# Replacements in a nanobody designed against Hfq

The target, RNA-binding protein Hfq from Paenibacillus sp. GP183: MNKQIEVQNLILNGVQQSQTPVTVILVNGFQIRGTIKHHDNFTVEVDSEGKQQVIYKHAISTIIPINPVNISGAVH

The starting nanobody: QVQLQESGGGLVQAGGSLRLSCTTSGLPFTIPQISWFRQAPGEEREFVGAILLHVILTDYADSVKGRFTISRDNAKNTFYLQMNSLKTEDTAVYYCAAGRRYYLGEADAQSYWGQGTQVTVSS

Structure prediction before any mutation:
């Protein structure tokens, strides 16, 4: 449980700072494409073509950036 | 339809090295990670390490950090676990697994499992 939160937040921080476009895949299969505007302890705000969408973090399955983002830095 | 197949296990002396393979087929692109777990007799499955599929990140259990490395070969749909400086405590059945969420450390969170490959480290 705690590892899921750490990894997801690392990814969110990275793609938010770079404003890298992502596809967010939800556990129900729904997809949301856009950039990460903000996230807090429970939610992620995605800007999708000018429309704000708010997603609960526990509903996220996968975050797929358009280009791979290096999250770990120089380790490995 | 999703299949994970481990191979490369065997008997090795302590201090030695071994490389395991996890060949995948039918793996949805929406899967965020491939993980390695291990299970010794009478124990629960223990997280060993993971590699994320859409970002550059690997992570390892403290007991194997610096000794084990996960890598991938996308052309072969194969993930590797390179195990160096093996100890008798590393004796276990090793499994690769995939889940639908970023939950690296809990076996119960995984949706797909391989059949396992035995690694035996003799002193």
């Amino acid at each position: 449980m705690n590892k899921q939160i750490e990894v997801q937040n690392l990814i969110l921080n990275g793609v938010q700072q770079s404003q890298t476009p992502v596809t967010v895949i939800l556990v129900n299969g729904f997809q949301i494409r856009g950039t990460i505007k903000h996230h807090d302890n429970f939610t992620v705000e995605v800007d999708s073509e000018g429309k704000q969408q708010v997603i609960y973090k526990h509903a996220i399955s996968t975050i797929i950036p358009i280009n791979p983002v290096n999250i770990s830095g120089a380790v490995h | 339809q999703v299949q994970l197949q481990e191979s490369g296990g065997g008997l090795v002396q302590a201090g030695g090295s071994l490389r395991l393979s996890c060949t995948t087929s039918g793996l949805p692109f929406t899967i965020p990670q491939i993980s390695w777990f291990r299970q010794a007799p009478g124990e629960e499955r223990e997280f060993v390490g993971a590699i994320l599929l859409h970002v550059i990140l690997t992570d390892y259990a403290d007991s194997v950090k610096g000794r084990f490395t996960i890598s991938r070969d996308n052309a072969k749909n194969t993930f590797y676990l390179q195990m160096n400086s093996l100890k008798t405590e590393d004796t276990a059945v090793y499994y690769c697994a995939a889940g639908r969420r970023y939950y690296l450390g809990e076996a119960d969170a995984q949706s797909y499992w391989g059949q396992g490959t035995q690694v035996t480290v003799s002193s």

The site spans Hfq's helical residues V7, Q8 and I11, strands around I25 and S61–P65, and the loop that follows. Numbering is sequential along each chain and follows no antibody scheme. All structures and binding effects here are computed predictions, not experimental findings. Each mutant is compared with the working design, the best so far.

## H54R and I56V

Q: In binder loop CDR2, H54 touches Hfq's I64, while I56 lies along Hfq's P68–N70 and makes backbone hydrogen bonds to that loop. Up, down or flat: how do H54R and I56V affect predicted binding?

A: Down, sharply. No reliable bound arrangement emerges, so contacts cannot show which replacement is responsible.

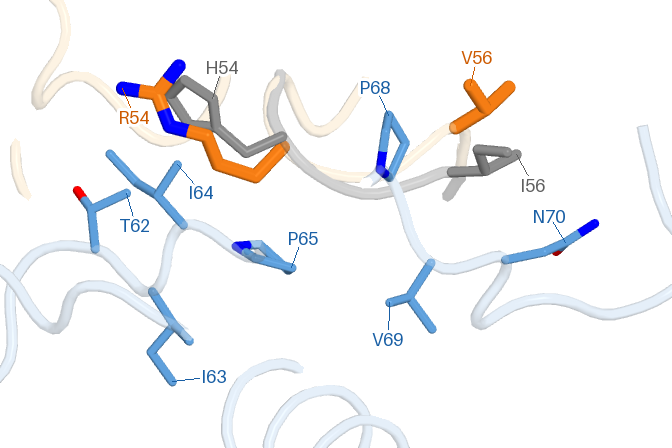
H54R and I56V overlaid on the earlier pose near Hfq's I64 and P68–N70, with old side chains gray, new ones orange and target residues blue. The close-ups each come from a single predicted structure, whose polar contacts are dashed; the text follows the consensus of the predictions, so the two can differ.

## P28T, H54Y and Y103S

Q: Binder P28 has no steady contact, H54 touches Hfq's I64, and Y103 meets Hfq's Q4. In which direction do P28T, H54Y and Y103S push predicted binding?

A: Upward, and this becomes the working design. Y54 covers Hfq's T62 and I64, T28 stays unengaged, and S103 only grazes Hfq's Q4. Binder F29 and T30 gain backbone hydrogen bonds to the target strand. The larger ring may cover that strand better, though no replacement is tested alone.

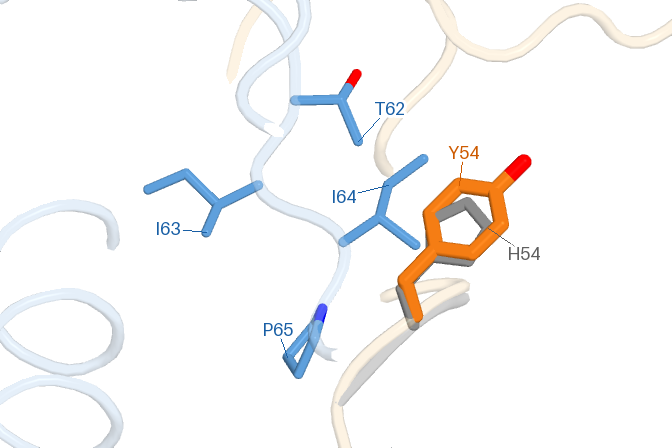
H54Y beside Hfq's T62–P65.

## F29N and Y102F

Q: Binder F29 rests on Hfq's I25 and I64. Binder Y102 sits between helix and strand, hydrogen-bonding to Hfq's I63 backbone. Does the F29N, Y102F mutant retain less predicted affinity?

A: Yes, far less. N29 loses Hfq's I64, and F102 loses Hfq's Q8 and I63, including the hydrogen bond. Reduced nonpolar cover and the missing hydroxyl could both contribute.

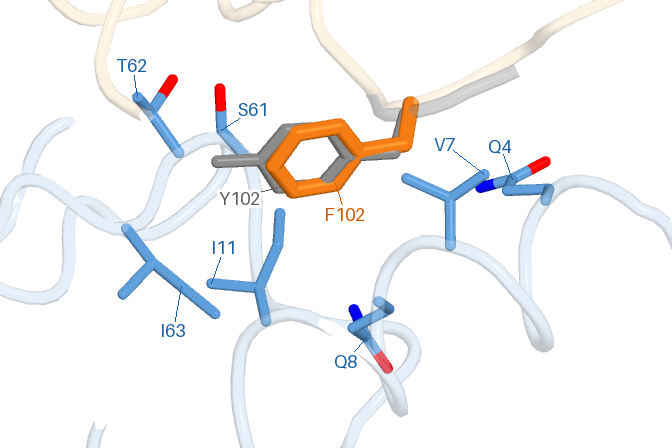
Y102F among Hfq's V7, Q8, I11 and I63.

## T30S and Y54M

Q: Binder T30 bonds through its backbone to Hfq's S61, and Y54 covers Hfq's T62 and I64. Do T30S and Y54M make the modelled binder stickier?

A: No, much less sticky, with no dependable pose. Flexible methionine may substitute poorly for a flat ring, but serine's effect cannot be separated out.

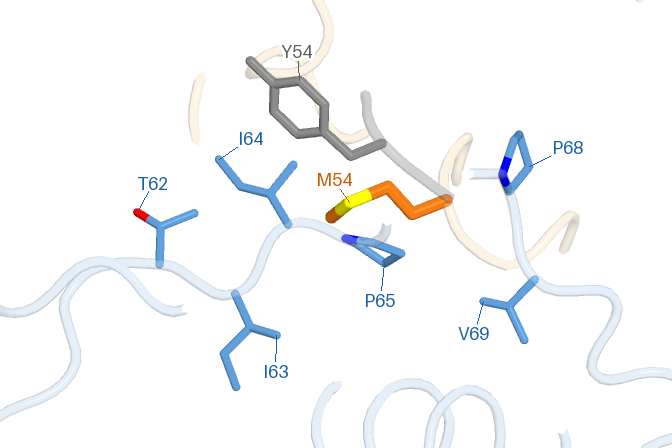
Y54M near Hfq's T62–P65.

## T30M and P32G

Q: Binder T30 bonds to Hfq's S61, and P32 leans on Hfq's T62. True or false: with T30M and P32G, predicted binding falls below the working design's.

A: True, it is expected to bind less well. M30 adds packing against Hfq's V27 and S61, but G32 scarcely reaches Hfq's T62. Binder Y54 and R101 also lose Hfq's T62 and V27, respectively. Glycine may loosen a loop that proline holds in shape.

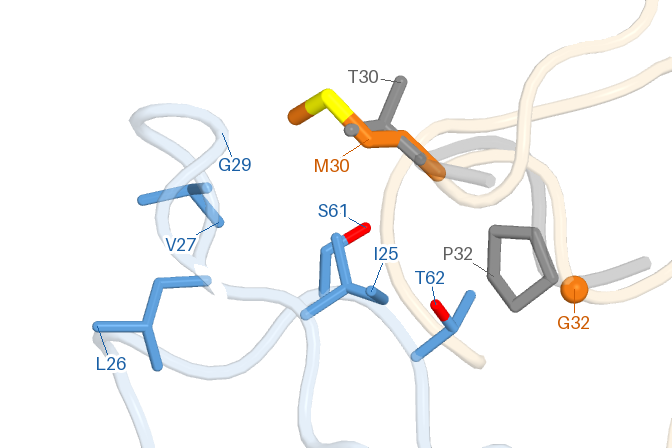
T30M and P32G near Hfq's V27, S61 and T62.

## T30M and L52F

Q: Binder T30 offers its backbone bond, while L52 only brushes Hfq's V7, I11 and I71. Up, down or flat: how do T30M and L52F affect predicted binding?

A: Up, and both enter the working design. M30 keeps the bond and reaches Hfq's V27 and G29, while F52 settles against Hfq's V7. The larger nonpolar side chains plausibly fill spare room. Since M30 is accommodated here, P32G looks the likelier cause of the previous decline.

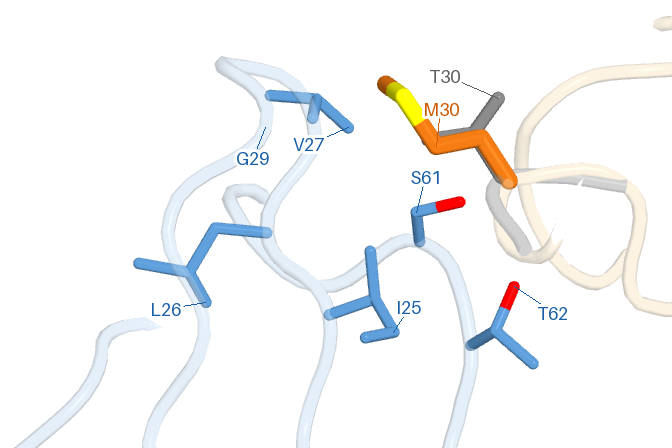
T30M beside Hfq's V27, G29 and S61.

## I56G, L57R and Y102G

Q: Binder I56 follows the target loop, L57 touches Hfq's I71 and A74, and Y102 bridges helix and strand. In which direction do I56G, L57R and Y102G push predicted binding?

A: Steeply downward, leaving no trustworthy pose. Removing two large side chains and putting a charge beside nonpolar residues probably undermines several contacts at once.

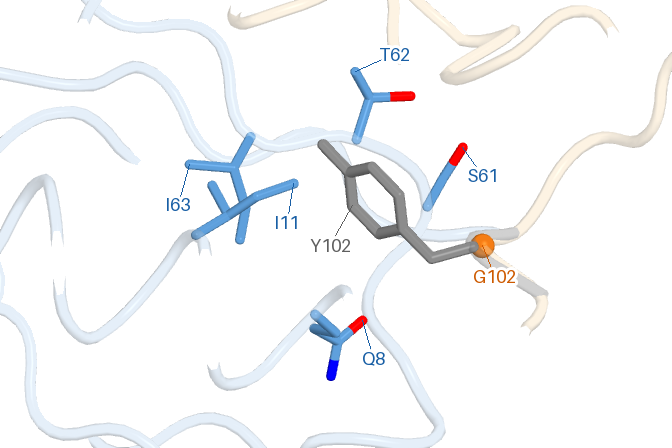
Y102G overlaid on the earlier pose near Hfq's Q8, I11 and I63.

## I56Y, R101Q and L104I

Q: Binder I56 contacts Hfq's P68–N70, R101 meets Hfq's V27 and H58, and L104 touches Hfq's E6. Does the I56Y, R101Q, L104I mutant retain less predicted affinity?

A: No, about the same, and the working design stands. Y56 preserves the loop contacts, Q101 bonds to the backbone of Hfq's H58 and I60, and I104 shifts to Hfq's V7 and V75. Position 56 may tolerate tyrosine because its hydrogen bonds use the backbone.

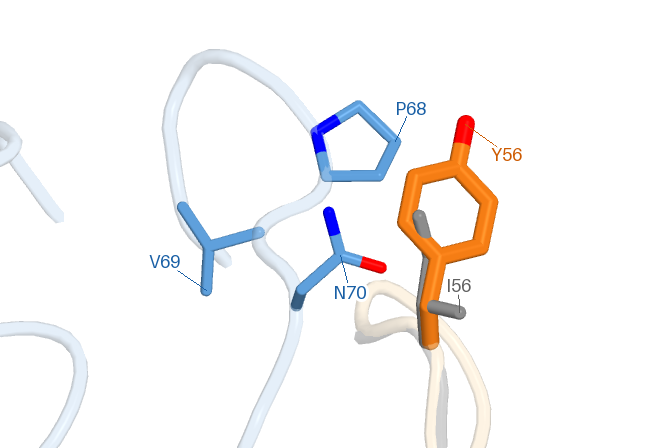
I56Y against Hfq's P68, V69 and N70.

## F29M, P32T and Y102H

Q: Binder F29 and P32 lie on the target strands, and Y102 bonds to Hfq's I63. Do F29M, P32T and Y102H make the modelled binder stickier?

A: No, less sticky. M29 and T32 keep their predecessors' partners, but H102 touches only Hfq's V7 and I11. Binder M30 and R100 lose their bonds to Hfq's S61. Histidine may be too short to bridge to the strand.

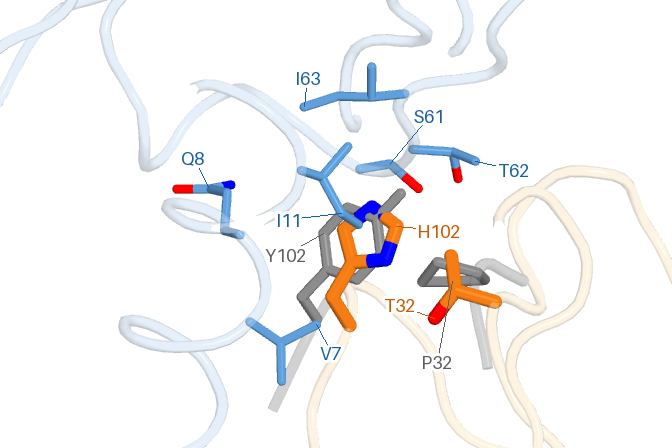
Y102H and P32T near Hfq's V7, I11, T62 and I63.

## F52L and Y54H

Q: Binder F52 meets Hfq's V7, and Y54 covers Hfq's T62 and I64. True or false: with F52L and Y54H, the binder is no longer predicted to bind as well.

A: True, by a wide margin. L52 only skims the helix, although H54 retains both partners and binder D59 gains a salt bridge to Hfq's K3. Smaller side chains probably bury less surface.

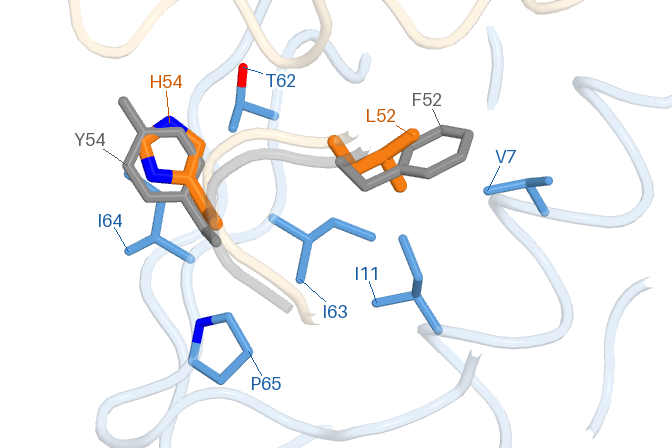
Y54H and F52L near Hfq's V7, I11, T62 and I64.

## F52L and V55P

Q: Binder F52 touches Hfq's V7, and V55 nestles among Hfq's I11, P65 and I71. Up, down or flat: how do F52L and V55P affect predicted binding?

A: Far down, with no convincing placement. Proline restricts the backbone and removes its NH, which may distort CDR2 and compound the loss of the ring at 52.

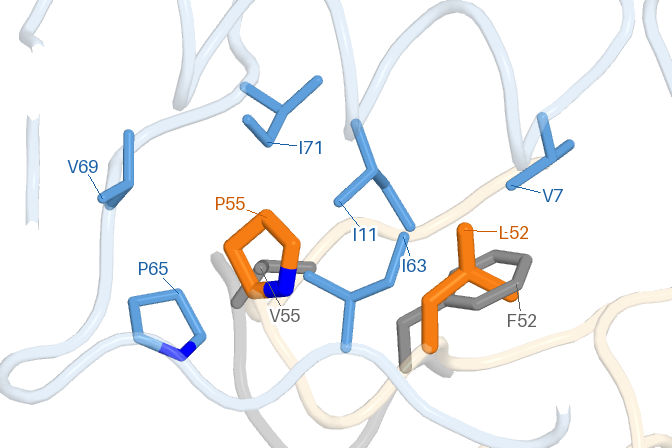
V55P and F52L overlaid on the earlier pose near Hfq's V7, I11, P65 and I71.

## F29S, Y54I and Y102L

Q: Binder F29 and Y54 share Hfq's I64, while Y102 bonds to Hfq's I63. In which direction do F29S, Y54I and Y102L push predicted binding?

A: Downward, heavily. The bound arrangement becomes uncertain. Losing three rings likely strips cover from the strand, but their separate contributions are unknown.

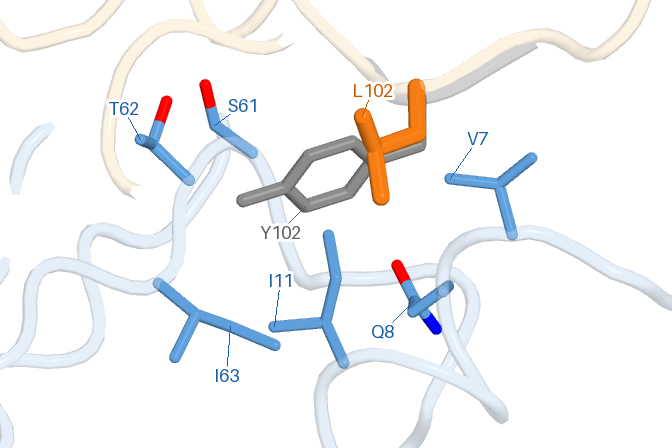
Y102L overlaid on the earlier pose near Hfq's Q8, I11 and I63.

## L57F and R101K

Q: Binder L57 touches Hfq's I71 and A74, and R101 lies against Hfq's V27 and H58. Does the L57F, R101K mutant retain less predicted affinity?

A: Yes, it retains less. F57 loses Hfq's A74, and K101 still bonds to Hfq's H58 backbone but no longer packs against that residue. Keeping hydrophobicity and charge seems insufficient when shape changes.

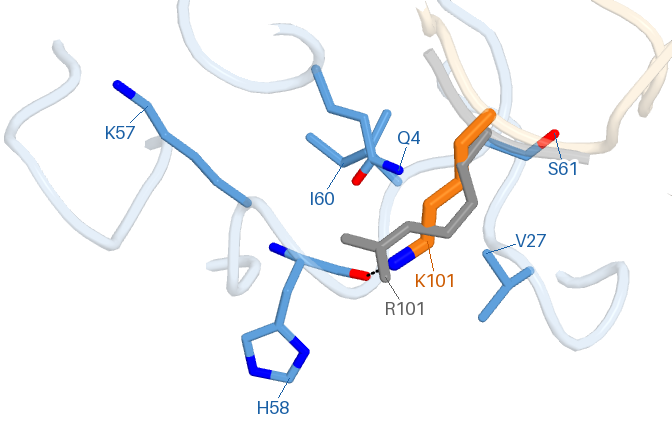
R101K beside Hfq's V27, H58 and I60.

## I31L and Y102F

Q: Binder I31 grazes Hfq's T62, and Y102 offers its hydroxyl to Hfq's I63 backbone. Do I31L and Y102F make the modelled binder stickier?

A: No, far less sticky, and no clear pose results. Phenylalanine cannot make the hydroxyl's bond, a plausible cause, although L31 could also disturb its own loop.

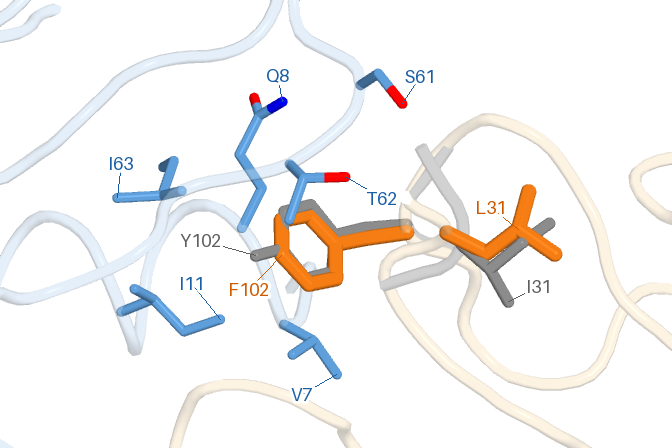
Y102F and I31L near Hfq's I11, T62 and I63.

## M30T and Y54H

Q: Binder M30 reaches Hfq's V27 and G29, and Y54 covers Hfq's T62 and I64. True or false: M30T and Y54H leave predicted binding below the working design's.

A: True, it is expected to bind less well. T30 touches Hfq's I25 instead, and binder F29 loses its bond to Hfq's T62. H54 keeps both partners, so contacts do not explain any cost there. Methionine's lost reach may matter.

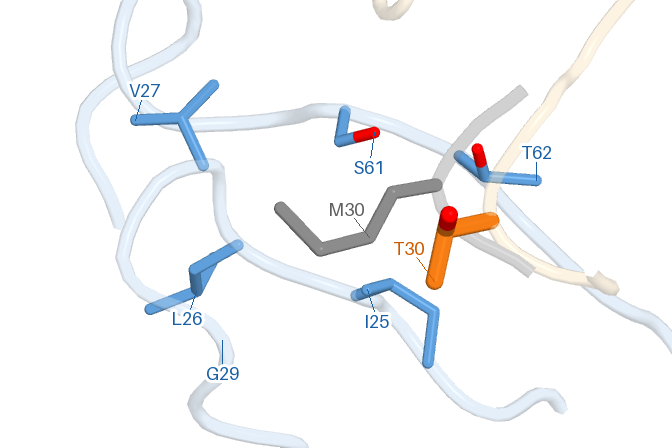
M30T near Hfq's I25, V27 and G29.

## I56A and Y102F

Q: Binder I56 pairs with the backbone of Hfq's V69 and I71, and Y102 bonds to Hfq's I63. Up, down or flat: how do I56A and Y102F affect predicted binding?

A: Down, by a lot. All those bonds disappear: A56 merely brushes Hfq's I71, and F102 contacts only Hfq's Q4 and I11. Backbone pairing may need a bulky side chain's support, though Y102F clouds that inference.

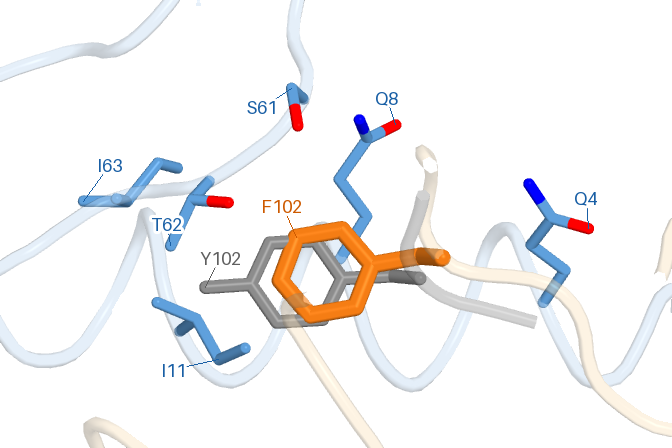
Y102F near Hfq's Q4, I11 and I63.

## The design with P28T, T30M, L52F, H54Y and Y103S

The sixth mutant is the best overall, with far better predicted binding than the start: QVQLQESGGGLVQAGGSLRLSCTTSGLTFMIPQISWFRQAPGEEREFVGAIFLYVILTDYADSVKGRFTISRDNAKNTFYLQMNSLKTEDTAVYYCAAGRRYSLGEADAQSYWGQGTQVTVSS

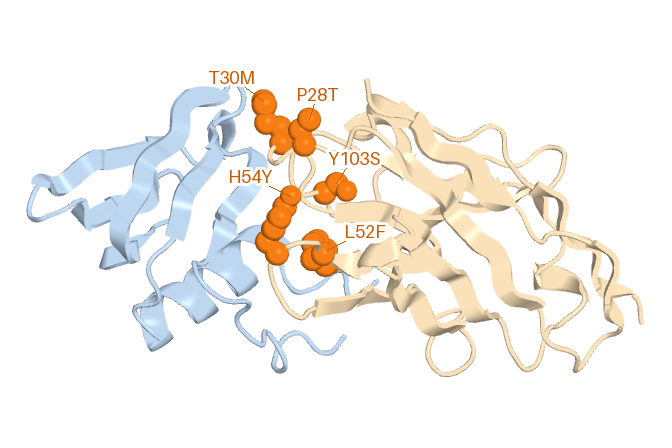
The final complex, with Hfq pale blue, the binder pale orange and side chains that differ from the start as orange spheres.

The predictions favor nonpolar cover over Hfq's helix and strands, secured by hydrogen bonds involving the backbone. On the binder, that means aromatic F29 and Y54 around Hfq's I64, F52 against Hfq's V7, and long M30 reaching Hfq's V27. Binder Y102 supplies both a ring and a hydroxyl; every mutant replacing it fares worse, though each carries other replacements too.

Toward the target loop, the predictions favor aliphatic binder residues V55 and L57, with a substantial side chain, isoleucine or tyrosine, at 56. Arginine or glutamine at binder position 101 can bond to Hfq's H58 backbone. With the caution that replacements always come in groups, the predictions argue against shrinking the interface rings at 29, 52, 54 and 102, trimming 56, or placing glycine at 32 or proline at 55.